# Side-chain swaps in a minibinder against a Uma2 family endonuclease

The target is a Uma2 family endonuclease from Clostridiaceae.

Target sequence: MEVKNLKPKVSLQEFNEFEKESDKPLEYINGYVYAKSFSSMAHNQIVTKINGEIQRQLRGKPCKVFSEQIEVILGENRVKPDVFIVCKQNDKFERIGQSFLTIPTIIFEVVSPSNASLDTVVKMDLYAKFGIREYNLVYQDGVIHKYILNEYGNYYFDKDYRKGEKYISSSMIGLTLDTEFIFEDLEF

Starting binder sequence: SKYNLNDTYDFIQFLHEFLLEVKRLAKEDRERLRAILEYLRNGAEEFPEEVREVMIREIEKHL

A model of the two together, with the target as the first chain:
Amino acid sequence: MEVKNLKPKVSLQEFNEFEKESDKPLEYINGYVYAKSFSSMAHNQIVTKINGEIQRQLRGKPCKVFSEQIEVILGENRVKPDVFIVCKQNDKFERIGQSFLTIPTIIFEVVSPSNASLDTVVKMDLYAKFGIREYNLVYQDGVIHKYILNEYGNYYFDKDYRKGEKYISSSMIGLTLDTEFIFEDLEF
Amino acid sequence: SKYNLNDTYDFIQFLHEFLLEVKRLAKEDRERLRAILEYLRNGAEEFPEEVREVMIREIEKHL
Repeated sequence: MEVKNLKPKVSLQEFNEFEKESDKPLEYINGYVYAKSFSSMAHNQIVTKINGEIQRQLRGKPCKVFSEQIEVILGENRVKPDVFIVCKQNDKFERIGQSFLTIPTIIFEVVSPSNASLDTVVKMDLYAKFGIREYNLVYQDGVIHKYILNEYGNYYFDKDYRKGEKYISSSMIGLTLDTEFIFEDLEF
Repeated sequence: SKYNLNDTYDFIQFLHEFLLEVKRLAKEDRERLRAILEYLRNGAEEFPEEVREVMIREIEKHL
């Protein structure tokens, strides 16, 4: 994911027009348009492994995991998280077309070596504002940083998990990830 | 000095702490938050321009 140098704000209607013509997925955050870079092979493998581990564990539960190209609507904001988990509320998912209105419980963002820090700050504030319980930063060198939303609407850093440790979700009882599996064999 | 801003982990943690401080000052000491905003607008050269602009925008959202 790429954070562009600071172009003027645009309206949501202008964003929708840009998205029709774009050859890359776009995000709309606080009036600014961000183009997502295509994933590297390592990024894609990490996303794929996390998604698969979660998908298996969600069988029979009222939650679904999605990756990369599925849009989440946060007020006027439009985001496409690398991996997110949404759960039914009142026995349904709230949607507008192919975009979720239901707020994800958990997000994982795989940190790109080239643009990590700005994307993190912009999204961290946004996700906290919309009540996303757990925000995980996944570093390609084998670390997961877990942030948890507190009762005051701020994230706090809860714990890191290094390759070989078992990631344990704070927001979904029983959800775990094998970090050895996720981070192994990423050379191409 | 607590963080090496060339290190990705340190920089992300610094920005997270910055965000928390902005939210706190917006509630508890808005004049100090305005002073930080002016500092950032007028030459906080220890930050790259694009980082400084994001920091400015985060403050402006809370004022």

All structures and binding outcomes here are computational estimates, and none has been measured.

## L15→F

With L15→F in the binder's first helix, engagement with the target likely fades. Neither this mutant nor the starting binder can be placed reliably on the target, so contacts cannot explain the loss. The starting sequence remains the working design.

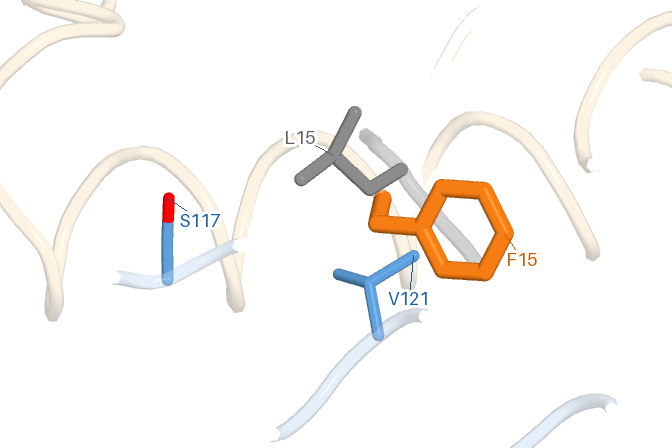
L15→F beside target S117 and V121, with the old side chain gray, the new one orange and target residues blue. In every panel, a dashed line is a polar contact in that particular model; some don't hold up in repeat predictions, and the text doesn't count them.

## L19→K

After L19→K, also in helix 1, the binder is expected to lose affinity. The swap puts a charge in place of a hydrophobic side chain, but without a dependable model of either complex, the cause stays uncertain.

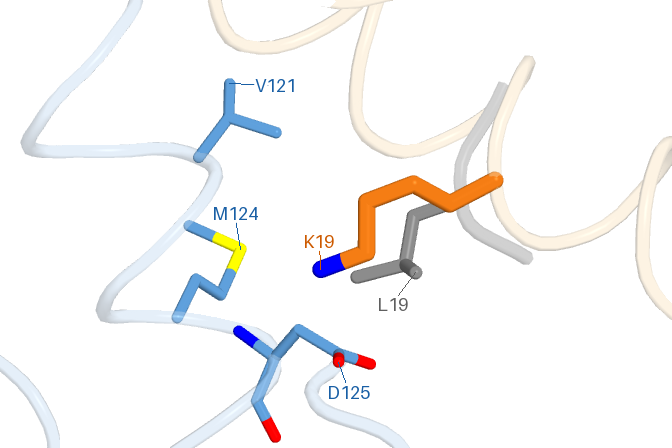
L19→K with target V121, M124 and D125.

## Q13→F/E50→D

Were the binder to take on Q13→F/E50→D, the predicted result would be a large improvement in binding. A well-defined complex now appears. In helix 1, F13 rests against target H145 and F157, whose rings suit an aromatic partner, while D50 in helix 3 only grazes target S114. The contacts suggest that F13 matters more, although the swaps are not tested separately. Both enter the working design.

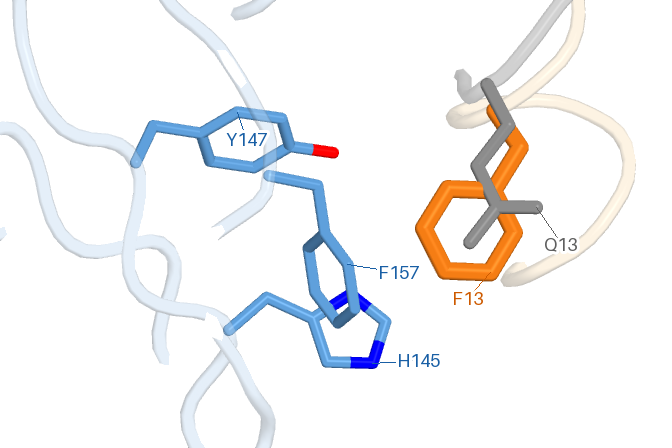
Q13→F with target H145, Y147 and F157.

## F13→Y

The F13→Y mutant is predicted to bind far worse. Phenylalanine lies against target H145 and F157, but with tyrosine the binder has no reliable placement. The only addition is a hydroxyl, which this site may lack the room or the polar partner to accommodate.

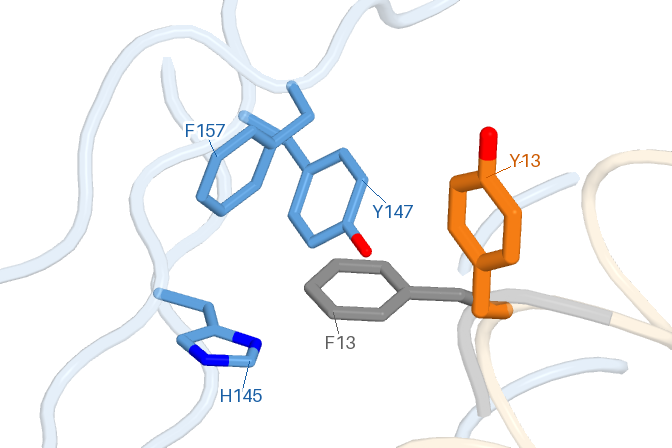
F13→Y with target H145, Y147 and F157.

## D50→P/R57→E

Set against the working design, D50→P/R57→E is far inferior in modelled binding. In helix 3, R57 lies along target K7 and Y32, whereas E57 makes just a hydrogen bond to that tyrosine. Position 50 trades a glancing contact with target S114 for equally faint ones with target M1 and L118. The charge reversal, strain from a proline in the helix, or both could be responsible.

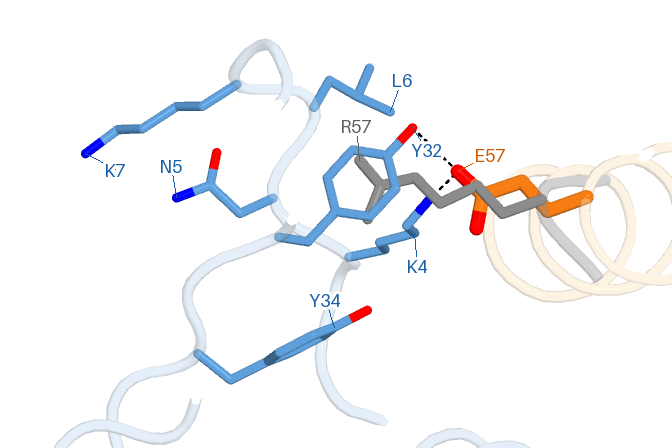
R57→E with target residues including K7, Y32 and Y34.

## E58→N

With E58→N in helix 3, engagement likely fades sharply. E58 touches target V121 and D125, putting two negative charges close together. Asparagine replaces that repulsion with a hydrogen bond, yet contacts shift elsewhere, and binder K23 loses its hydrogen bond to the backbone of target G153. Removing the charge is apparently not enough.

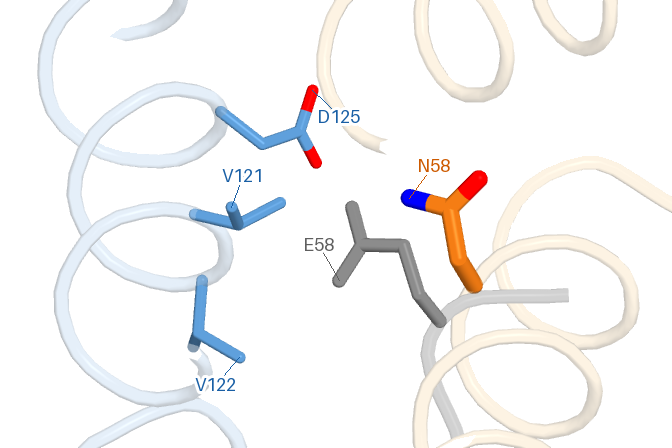
E58→N with target V121, V122 and D125.

## E53→H

After E53→H, the binder is expected to show a large loss in affinity. E53, in helix 3, has no lasting target contact, while histidine reaches target L6. Meanwhile binder F11 and I12 move from target A116 to S117. The added contact may come at the price of unsettling helix 1.

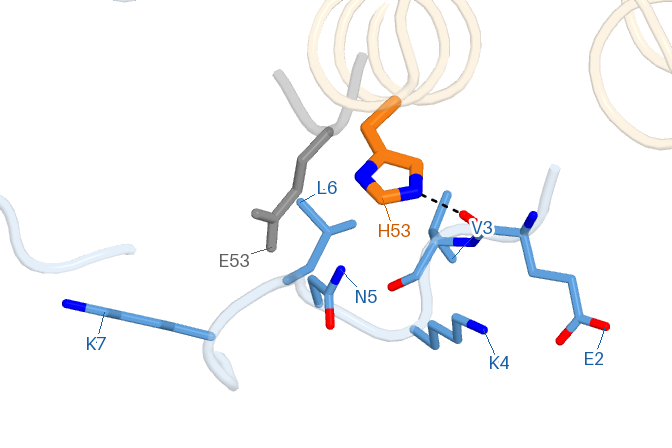
E53→H with target residues E2 through K7.

## H62→N

Adopting H62→N would bring a predicted loss of binding. Near the end of helix 3, H62 forms a hydrogen bond with target D125. Asparagine keeps no steady contact, perhaps because it is too short to reach.

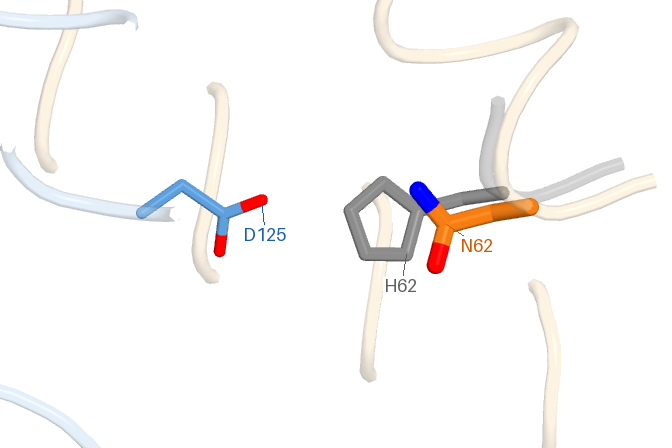
H62→N with target D125.

## Y9→E/F18→L

The Y9→E/F18→L mutant, altered twice in helix 1, is computed to bind worse. Y9 nestles against target Y139, V143 and H145 and hydrogen-bonds to target D141. Glutamate gains a salt bridge to target R162 and a hydrogen bond to target H145, but it leaves the valine and brings a like charge near the aspartate. L18 also loses the contact F18 makes with target V121, so neither swap can be blamed alone.

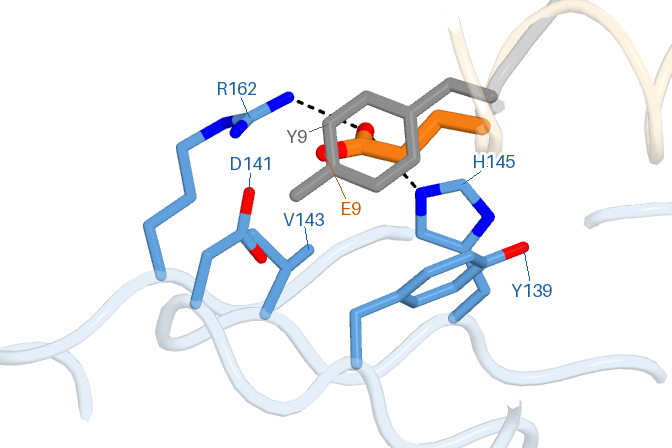
Y9→E with target Y139, D141, V143, H145 and R162.

## E58→L

Compared with the working design, E58→L is superior in predicted binding. Leucine removes the negative charge beside target D125 and settles against target V122. Binder L19 and V54 gain contacts with target V121 and L118 respectively, and binder R57 gains a hydrogen bond to target Y34, though a few helix 1 contacts lapse.

Asparagine also removes the charge but fares badly, so the benefit probably depends on offering a nonpolar surface to the target's valines. L58 joins the working design.

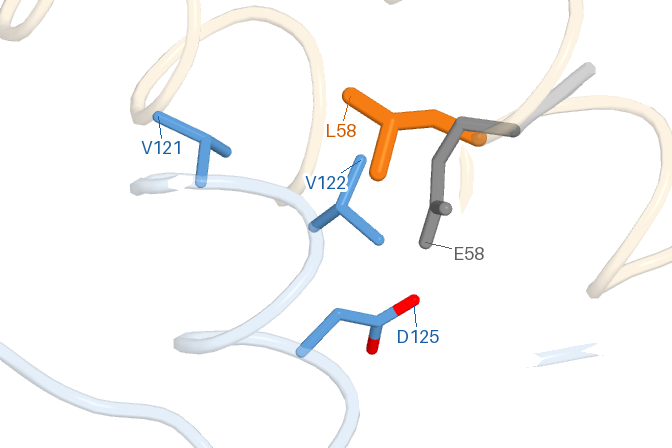
E58→L with target V121, V122 and D125.

## H16→N/R57→K

The H16→N/R57→K mutant's hold on the target likely weakens greatly. In helix 1, H16 fits against target M124 and Y147 and hydrogen-bonds to the backbone of target Y155, whereas the smaller asparagine only brushes these residues. K57 keeps arginine's contacts with target Y32 and Y34, and adds packing with target V122 and a salt bridge to target D119. This points toward position 16 as the cause, without isolating it.

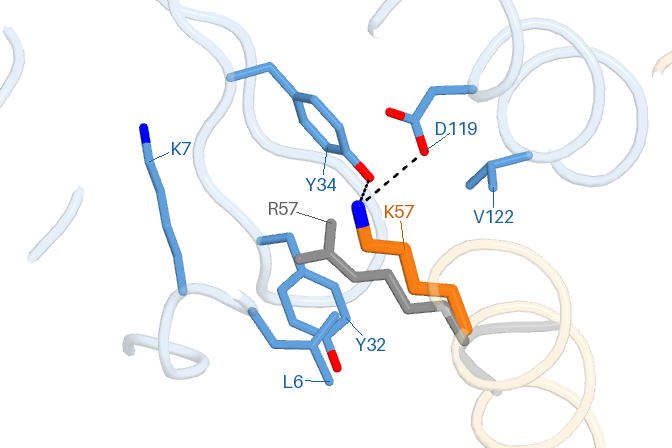
R57→K with target residues including Y32, Y34, D119 and V122.

## F13→H

After F13→H, predicted affinity falls below that of the working design. Histidine does not sustain phenylalanine's packing with target H145 and F157. Taken with the tyrosine mutant, this suggests that the site prefers a ring without polar groups.

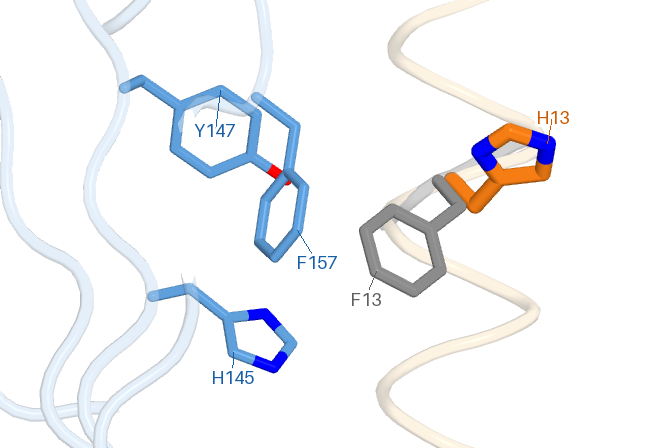
F13→H with target H145, Y147 and F157.

## F11→L/L58→F

Were the binder to take on F11→L/L58→F, modelled binding would be about the same. Position 11, in helix 1, moves from target A116 to L118, and F58 spans target V121 as well as V122. Position 58 seems to tolerate a larger hydrophobic group, though the two swaps could be offsetting each other. Neither is kept.

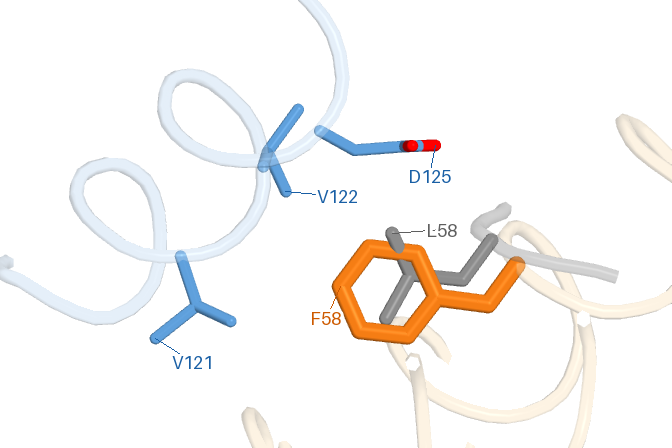
L58→F with target V121, V122 and D125.

## L19→F

The L19→F mutant is predicted to bind far worse. Both side chains meet target V121 and D125, but with phenylalanine, helix 3 gives up contacts: binder R57 loses its hydrogen bond to target Y34, and binder L58 and H62 lose their packing with target V122 and D125 respectively. The bulkier ring may push that helix out of position.

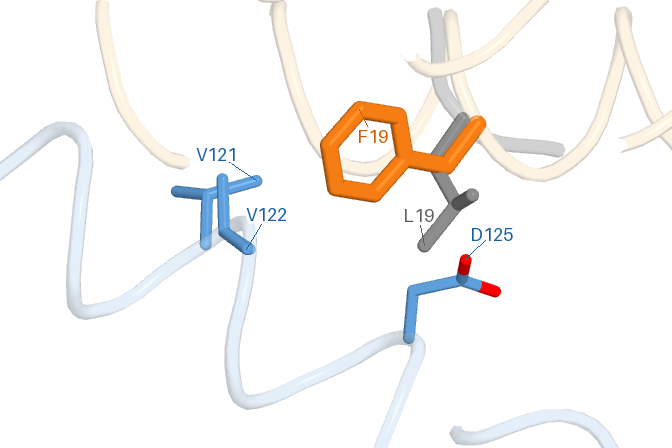
L19→F with target V121, V122 and D125.

## Y9→R

Set beside the working design, Y9→R is essentially indistinguishable in computed binding. Arginine preserves the packing with target Y139, V143 and H145 and turns the hydrogen bond to target D141 into a salt bridge. A large side chain ending in a hydrogen-bond donor appears to serve in either form. The working design keeps Y9.

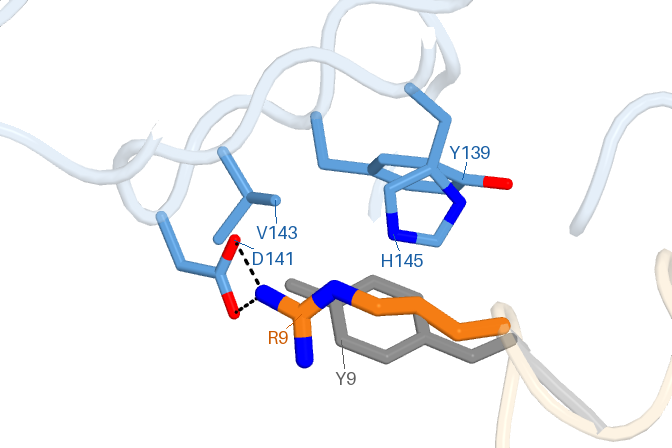
Y9→R with target Y139, D141, V143 and H145.

## K23→L/L58→K

With K23→L/L58→K, engagement likely drops steeply, and the binder can no longer be positioned with confidence. In helix 1, a leucine side chain cannot make K23's hydrogen bonds to target N154 and the backbone of target G153. In helix 3, lysine puts a charge where L58 meets target V122. Either change could account for the loss.

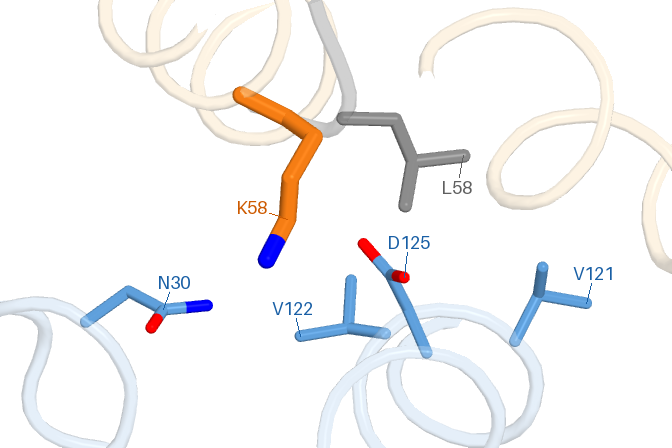
L58→K, with the mutant laid onto the earlier design's pose, beside target N30, V121, V122 and D125.

## K61→A

After K61→A in helix 3, the binder is expected to gain affinity. K61 lies against target N30 and D125 and forms a salt bridge with the latter, while alanine only skims both. The contacts do not explain the gain, but they show that a modelled salt bridge is not always worth preserving. A61 is kept.

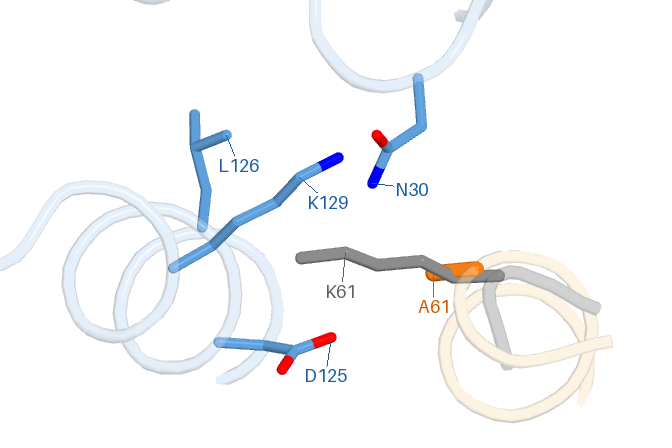
K61→A with target N30, D125, L126 and K129.

## Q13→F/E50→D/E58→L/K61→A

The best design of the series carries these four swaps and is predicted to bind far better than the starting sequence, with a confidently modelled interface.

Final binder sequence: SKYNLNDTYDFIFFLHEFLLEVKRLAKEDRERLRAILEYLRNGAEEFPEDVREVMIRLIEAHL

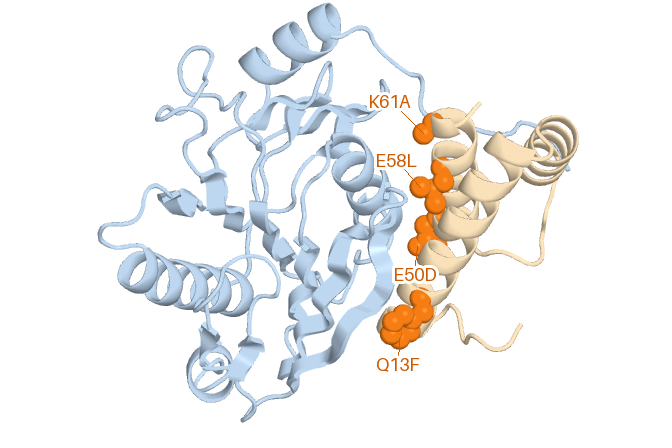
The whole final complex, with the target pale blue, the binder pale orange and the side chains that differ from the start as orange spheres.

The predictions favor an interface carried by binder helices 1 and 3. Helix 1 does best with phenylalanine at 13 against target H145 and F157, tyrosine or arginine at 9 beside target D141, and leucines at 15 and 19 on target V121. Binder I12 adds packing with target T120, L137 and Y139. Binder H16 and K23 hydrogen-bond to the target backbone and seem worth keeping, though each is changed only alongside another swap.

On helix 3, the models favor a hydrophobic residue at 58 against target V121 and V122, alanine over lysine at 61, and histidine at 62 to reach target D125. The best design also keeps binder R57 against target Y32 and Y34, V54 against target L118, and E60 paired with target K9.

The predictions argue against polar rings at binder position 13, phenylalanine at 15 or 19, lysine at 19, histidine at 53, and acidic or small polar side chains at 58.